# Swapping side chains on a nanobody against a CBS domain protein

A phenylalanine juts from a helix of our target, a CBS domain-containing protein from Bdellovibrionota. Its ring has greasy isoleucines to one side and a charged pair, arginine and aspartate, to the other. We follow a nanobody aimed at this mixed surface, comparing each mutant with the current lead, the best design so far. Every structure and outcome here is a computed prediction, and none has been measured.

Target: MTKKIPQIQRYMTTTPVTIGSQESLQSAKSIMSELNIRHLPVVNEGSILGVISARDIDFIQGIRGTDLATQKVKDAMTVEPYIVSAETELAEVCDVMASQKIGSVLVQDNKKLVGIFTWVDALNAMAELMQTRLK

Starting nanobody: QVQLVESGGGLVQPGGSLRLSCAASGFTFSDYQMYWVRQAPGKGPEWLSHMQANSNVKKYTDSVKGRFTISRDNAKNTLYLQMNSLKPDDTAVYYCVAYNSFPDGPDYWGQGTQVTVSS

Modelled complex:
């Protein structure tokens, strides 16, 4: 009997904390540290502009080698992030993430940001599915 | 072997133009975000411009916007930087960098090409 492929909304992080594009990289790093997360959607006035990760900050810090307090999120973020609907199948999202080497995906419903799905979320989903479907 | 080889640098007078090239080999070029980064003597590296791997979006730091144009030719595995209206402050070593945000993925750096803008 074939199990139903779960939708991304089952495993996504809902109502993610966001950051503005003109905010500092230091603020982004502090938010990630405080909340123990590695990815933030970048949103200005309700418009999704991109996504920024802890790896992106480390990469830019290595290039600029200076003060994260004066460097802006727009300088390190991925623009035009991969965006899916909440009903998109988990397997499809993971296939795209792996083939295109994308660390996070934004989830919209009715043009509103409702979630983020990261490679950490994918690992958690794998662990849950293995525990629930192979036992 | 991964290689990024920059070329096209040199000495130019203020107001002049140069076109930098970065030839890539040893990896799937179209899968990587590509950056131009420069480092002036006695200063830290400065991000200038990049192109996303899977979109036509080009982004520039404010100091070069309107003067520099990034482009890539995936068929030739080559990244370009057209630099116009050059100023003495543009004097630096210019690096081509390949990056993706996937965890544990490497970033690759070229050896750099010197650009000197002086009278």

Residues are numbered sequentially along each chain, without an antibody numbering scheme.

## Y99A

The Y99A mutant scores below the starting design. The nanobody's Tyr99, in the CDR3 loop, rests against the target's Arg55 and Phe59 and hydrogen-bonds to Asp56. Alanine has neither ring nor hydroxyl, which may be why the mutant cannot be placed reliably.

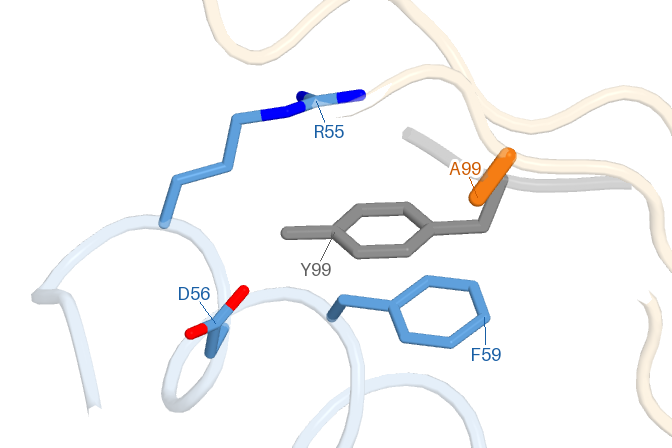
Y99A overlaid on the earlier pose, with the old side chain gray, the new one orange and target Arg55, Asp56 and Phe59 blue. Here and below, any dashes link polar atoms that lie close in one sampled model; the description keeps to bonds found in a majority of the models.

## P103S

P103S is predicted to diminish binding. Pro103 of CDR3 lies against the target's Trp119, whereas the serine version has an uncertain pose. Proline offers a nonpolar surface and stiffens a loop, and either could matter here.

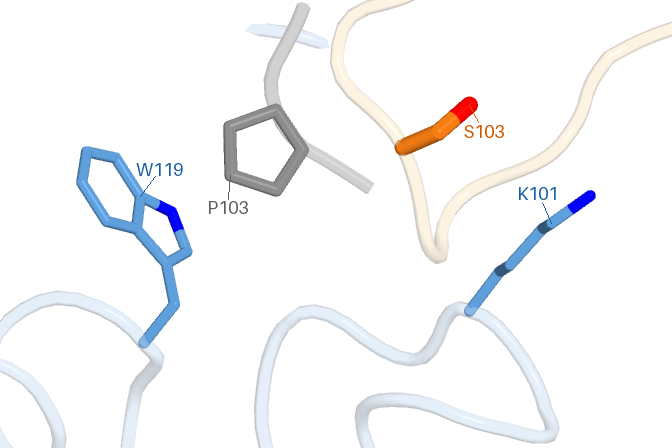
P103S overlaid on the earlier pose, beside target Lys101 and Trp119.

## Y99D

Y99D underperforms the starting design in silico. No dependable pose emerges, but aspartate would give up the ring's packing and bring a negative charge near the target's Asp56. Any attraction to neighboring Arg55 apparently fails to compensate.

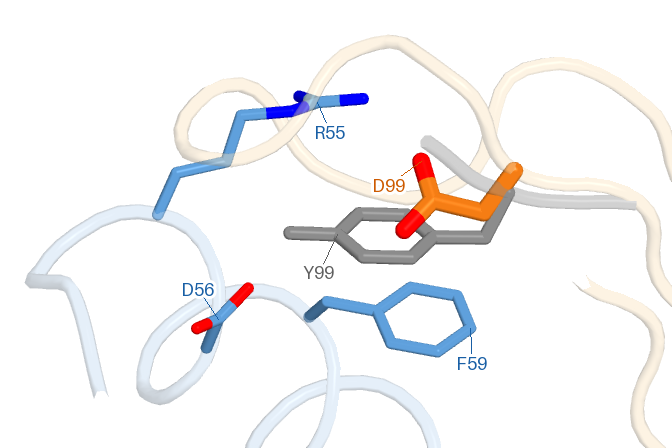
Y99D overlaid on the earlier pose, with target Arg55, Asp56 and Phe59.

## Y35W

Y35W is predicted to boost binding greatly, and it becomes the current lead. In CDR1, Tyr35 touches the target's Phe59, while the larger tryptophan also reaches Ile60 and Ile63. Fuller coverage of this hydrophobic patch probably drives the gain.

Hydrogen bonds also appear elsewhere. The nanobody's Trp47 bonds to target Gln71, and its His50 and Gln52 bond to the target backbone at Asp75 and Val79, respectively.

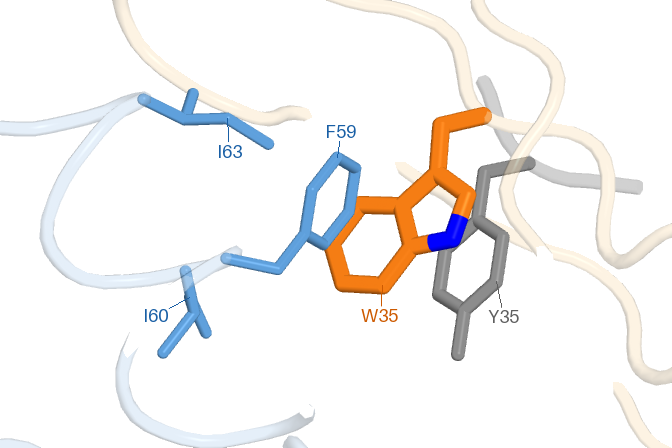
Y35W beside target Phe59, Ile60 and Ile63.

## Y99V

With Y99V, the design scores far below the current lead. In that lead, the nanobody's Tyr99 has its original contacts plus hydrogen bonds to the backbone of target Arg55 and Asp56. Valine's short, nonpolar side chain cannot supply such bonds, and the mutant's placement is unclear.

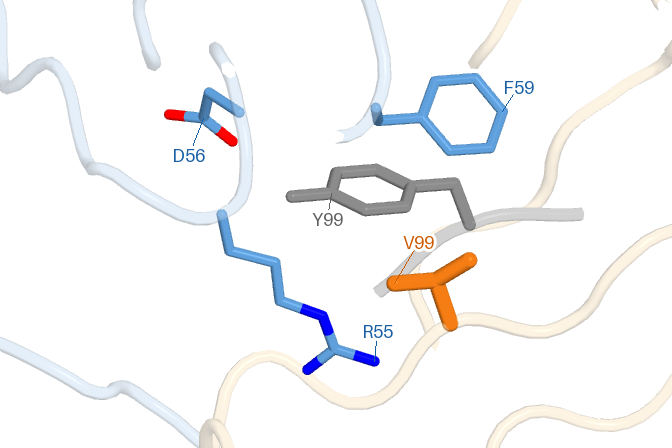
Y99V with target Arg55, Asp56 and Phe59.

## Y99I and N100D

Together, Y99I and N100D are predicted to impair binding severely. They replace both Tyr99 and its CDR3 neighbor Asn100, whose backbone hydrogen-bonds to target Arg55. The resulting pose is unreliable, and this mutant alone cannot divide the blame between the swaps.

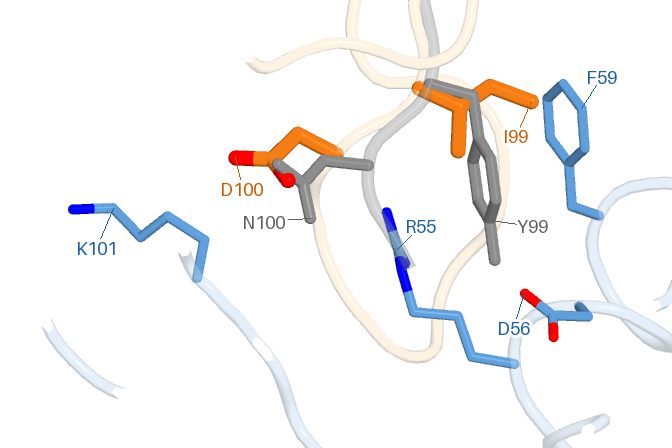
Y99I and N100D overlaid on the earlier pose, with target Arg55, Asp56, Phe59 and Lys101.

## K59D

The charge reversal K59D underperforms by a wide margin in silico. Lys59 in the nanobody's CDR2 hydrogen-bonds to the backbone of target Lys74 and Met77 and lies against Asp75. Aspartate instead puts a like charge beside Asp75, so repulsion is a likely cause. Other contacts disappear too, including the bond from nanobody Trp47 to target Gln71.

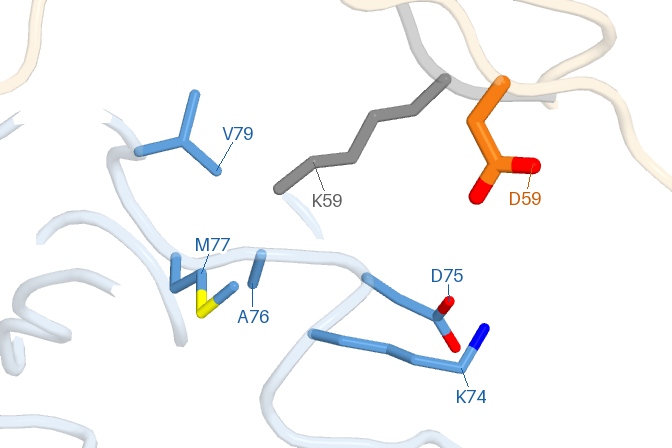
K59D with target Lys74, Asp75, Ala76, Met77 and Val79.

## Y99L

Y99L scores far below the current lead. Leucine still touches the target's Phe59, but lacks tyrosine's packing against Arg55 and its hydrogen bonds. A new salt bridge from nanobody Asp31 to target Lys101 does not rescue the mutant, suggesting that position 99 needs more than hydrophobic bulk.

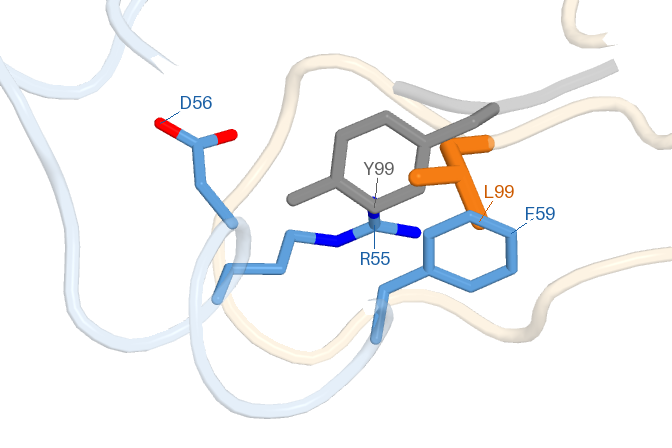
Y99L with target Arg55, Asp56 and Phe59.

## Y99I

On its own, Y99I is predicted to diminish binding sharply. Isoleucine lacks the flat ring and polar tip that meet the target helix, and no trustworthy pose results. This swap is thus enough for a large loss without N100D, whose own effect remains unknown.

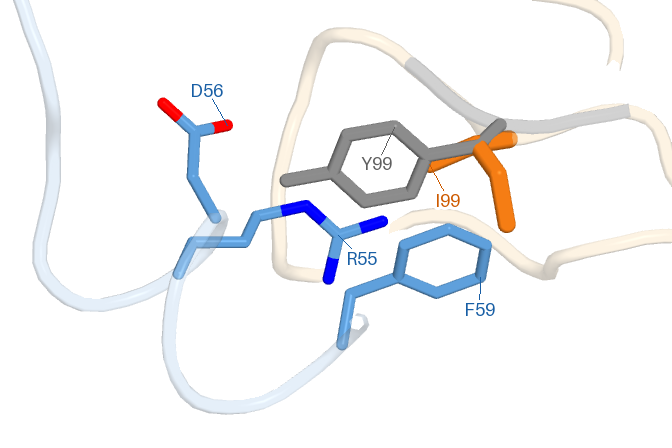
Y99I overlaid on the earlier pose, with target Arg55, Asp56 and Phe59.

## W35M and F102M

The mutant combining W35M and F102M heavily underperforms in silico. In the current lead, Trp35 covers the hydrophobic helix patch, while CDR3's Phe102 nestles against target Lys101, Ile102, Gly103 and Trp119. With methionines, the pose is uncertain. Flexible chains may be poor substitutes for broad rings, though either swap could be responsible.

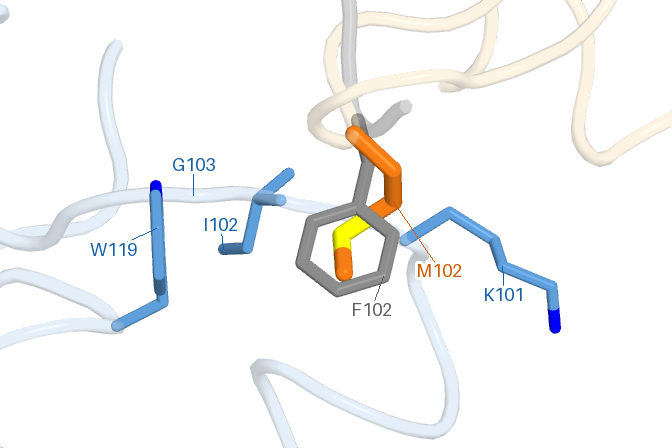
F102M with target Lys101, Ile102, Gly103 and Trp119.

## V57Y

V57Y is predicted to impair binding. Valine and tyrosine both touch target Val79 from this CDR2 position, but nearby contacts shift. The nanobody's Gln52 leaves target Thr78 and moves its hydrogen bond from the backbone of Val79 to that of Met77. Nanobody Lys59 gains a salt bridge with target Asp75, but loses its bond to Lys74 and sits near that residue's positive charge. The larger ring may unsettle its neighbors.

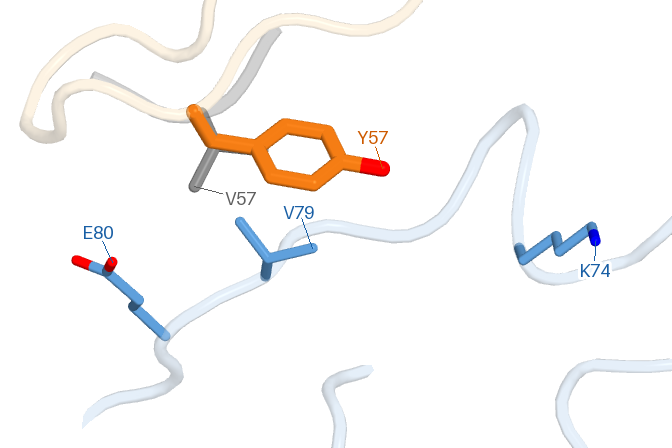
V57Y with target Lys74, Val79 and Glu80.

## S101E

S101E outperforms the current lead in silico and is carried forward alongside Y35W. CDR3's Ser101 only grazes target Ser53, Arg55 and Asp56. Glutamate hydrogen-bonds to His39 and Ser53 and lies against Ser53 and Arg55. Its longer reach seems to outweigh a lost bond between the backbone of nanobody Asn100 and target Arg55.

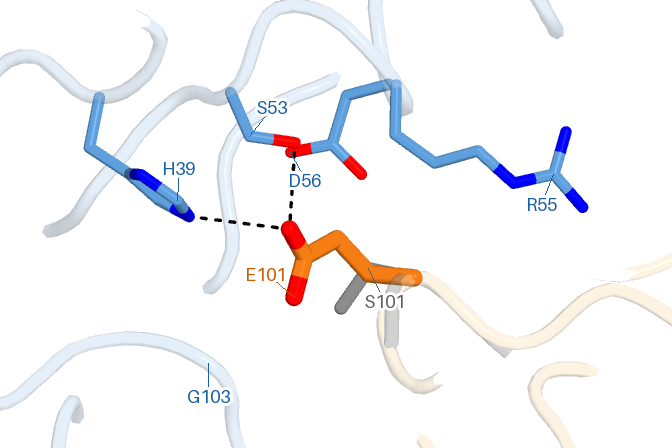
S101E with target His39, Ser53, Arg55, Asp56 and Gly103.

## H50N and N100M

Pairing H50N with N100M is predicted to improve binding, so both join the current lead. Where CDR3's Asn100 only brushes target Arg55 and Lys101, methionine rests against Lys101 and regains the backbone bond to Arg55. In CDR2, Asn50 gives up histidine's bond to the backbone of target Asp75, and nanobody Trp35 also loses touch with target Ile63. The contacts change in both directions, and neither swap is tested alone, so the credit belongs to the pair.

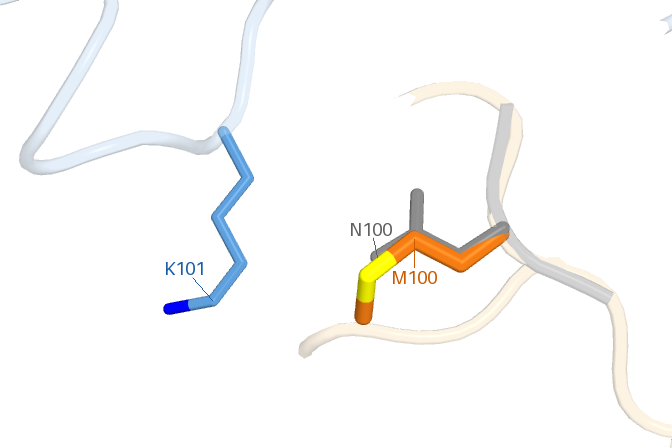
N100M beside target Lys101.

## M100E

The M100E mutant scores below the current lead. Glutamate keeps the backbone bond to target Arg55 and trades methionine's packing against Lys101 for a salt bridge. Meanwhile, the nanobody's Ser55 and Lys59 lose hydrogen bonds to target Glu80 and Lys74, respectively. The new charge pair may not repay those losses.

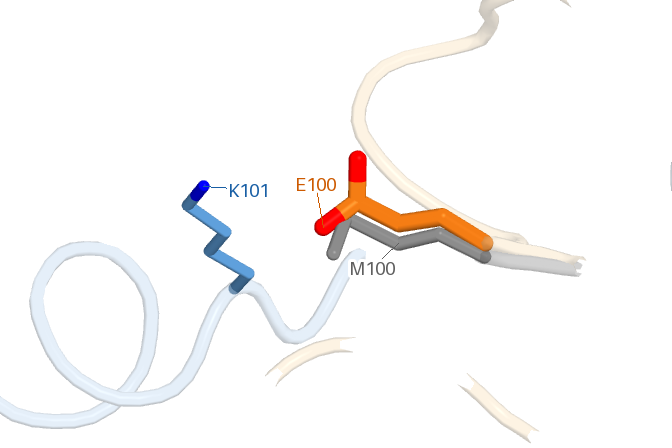
M100E beside target Lys101.

## N50E

N50E is predicted to diminish binding greatly. Both side chains make only glancing contact with target Asp75, and the bond from nanobody Ser55 to target Glu80 disappears. Repulsion from Asp75 is plausible, but the contacts do not explain so large a drop.

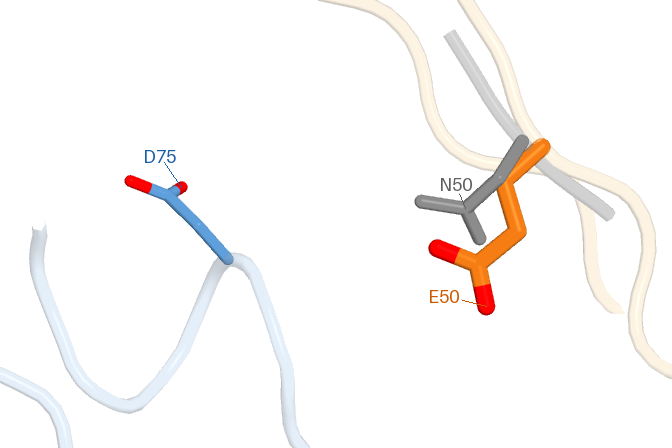
N50E beside target Asp75.

## W35Y and E101D

Combined, W35Y and E101D score far below the current lead. The nanobody's Tyr35 touches target Phe59 and Ile60, just as tryptophan does. Its shorter Asp101 keeps the bond to target Ser53, but loses His39 and sits near the like-charged Asp56. The salt bridge from nanobody Asp31 to target Lys101 also breaks. Position 101 shows the clearer change, although either swap may contribute.

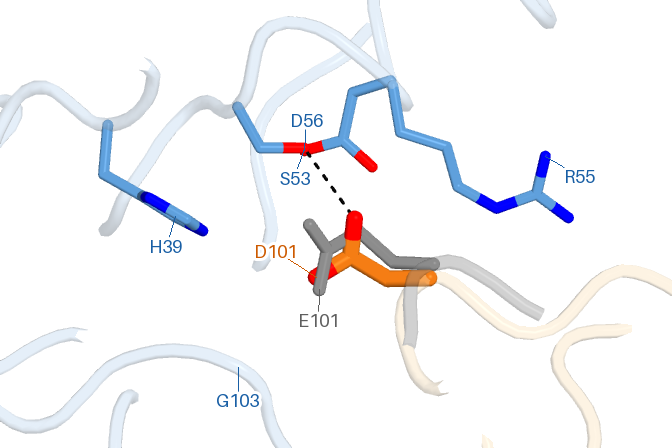
E101D with target His39, Ser53, Arg55, Asp56 and Gly103.

## The design with Y35W, H50N, N100M and S101E

The best design overall carries these four swaps. It scores far above the start, and its interface is predicted with confidence.

Final nanobody: QVQLVESGGGLVQPGGSLRLSCAASGFTFSDYQMWWVRQAPGKGPEWLSNMQANSNVKKYTDSVKGRFTISRDNAKNTLYLQMNSLKPDDTAVYYCVAYMEFPDGPDYWGQGTQVTVSS

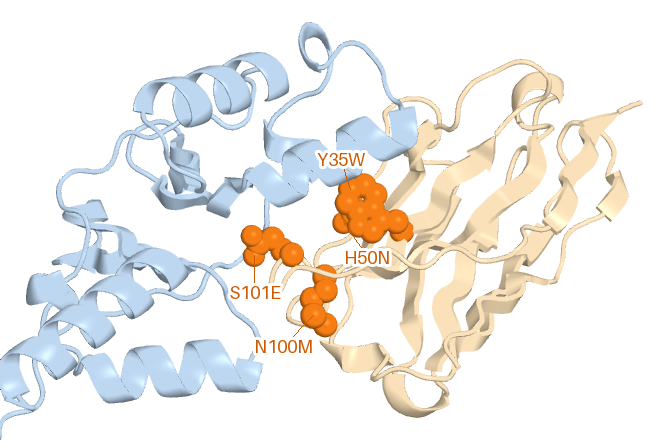
The final complex, with the target pale blue, the nanobody pale orange and side chains that differ from the start as orange spheres.

## What this target wants

The predictions favor aromatic side chains against the helix bearing target Phe59. Tryptophan suits nanobody position 35, and tyrosine at 99 combines packing with hydrogen bonds. At nanobody position 101 they favor glutamate, long enough to reach target His39 and Ser53. Nonpolar CDR3 residues (Met100, Phe102 and Pro103) gather around target Lys101, with Met100's gain seen only alongside Asn50. In CDR2, lysine at 59 and a compact valine at 57 are preferred.

The predictions argue against small, aliphatic or acidic replacements for the nanobody's Tyr99, serine at 103, and exchanging the rings at 35 and 102 together for methionine. Negative charge needs careful placement: it is favored as glutamate at 101, but disfavored at 100 and especially at 50 and 59, which face the target's Asp75.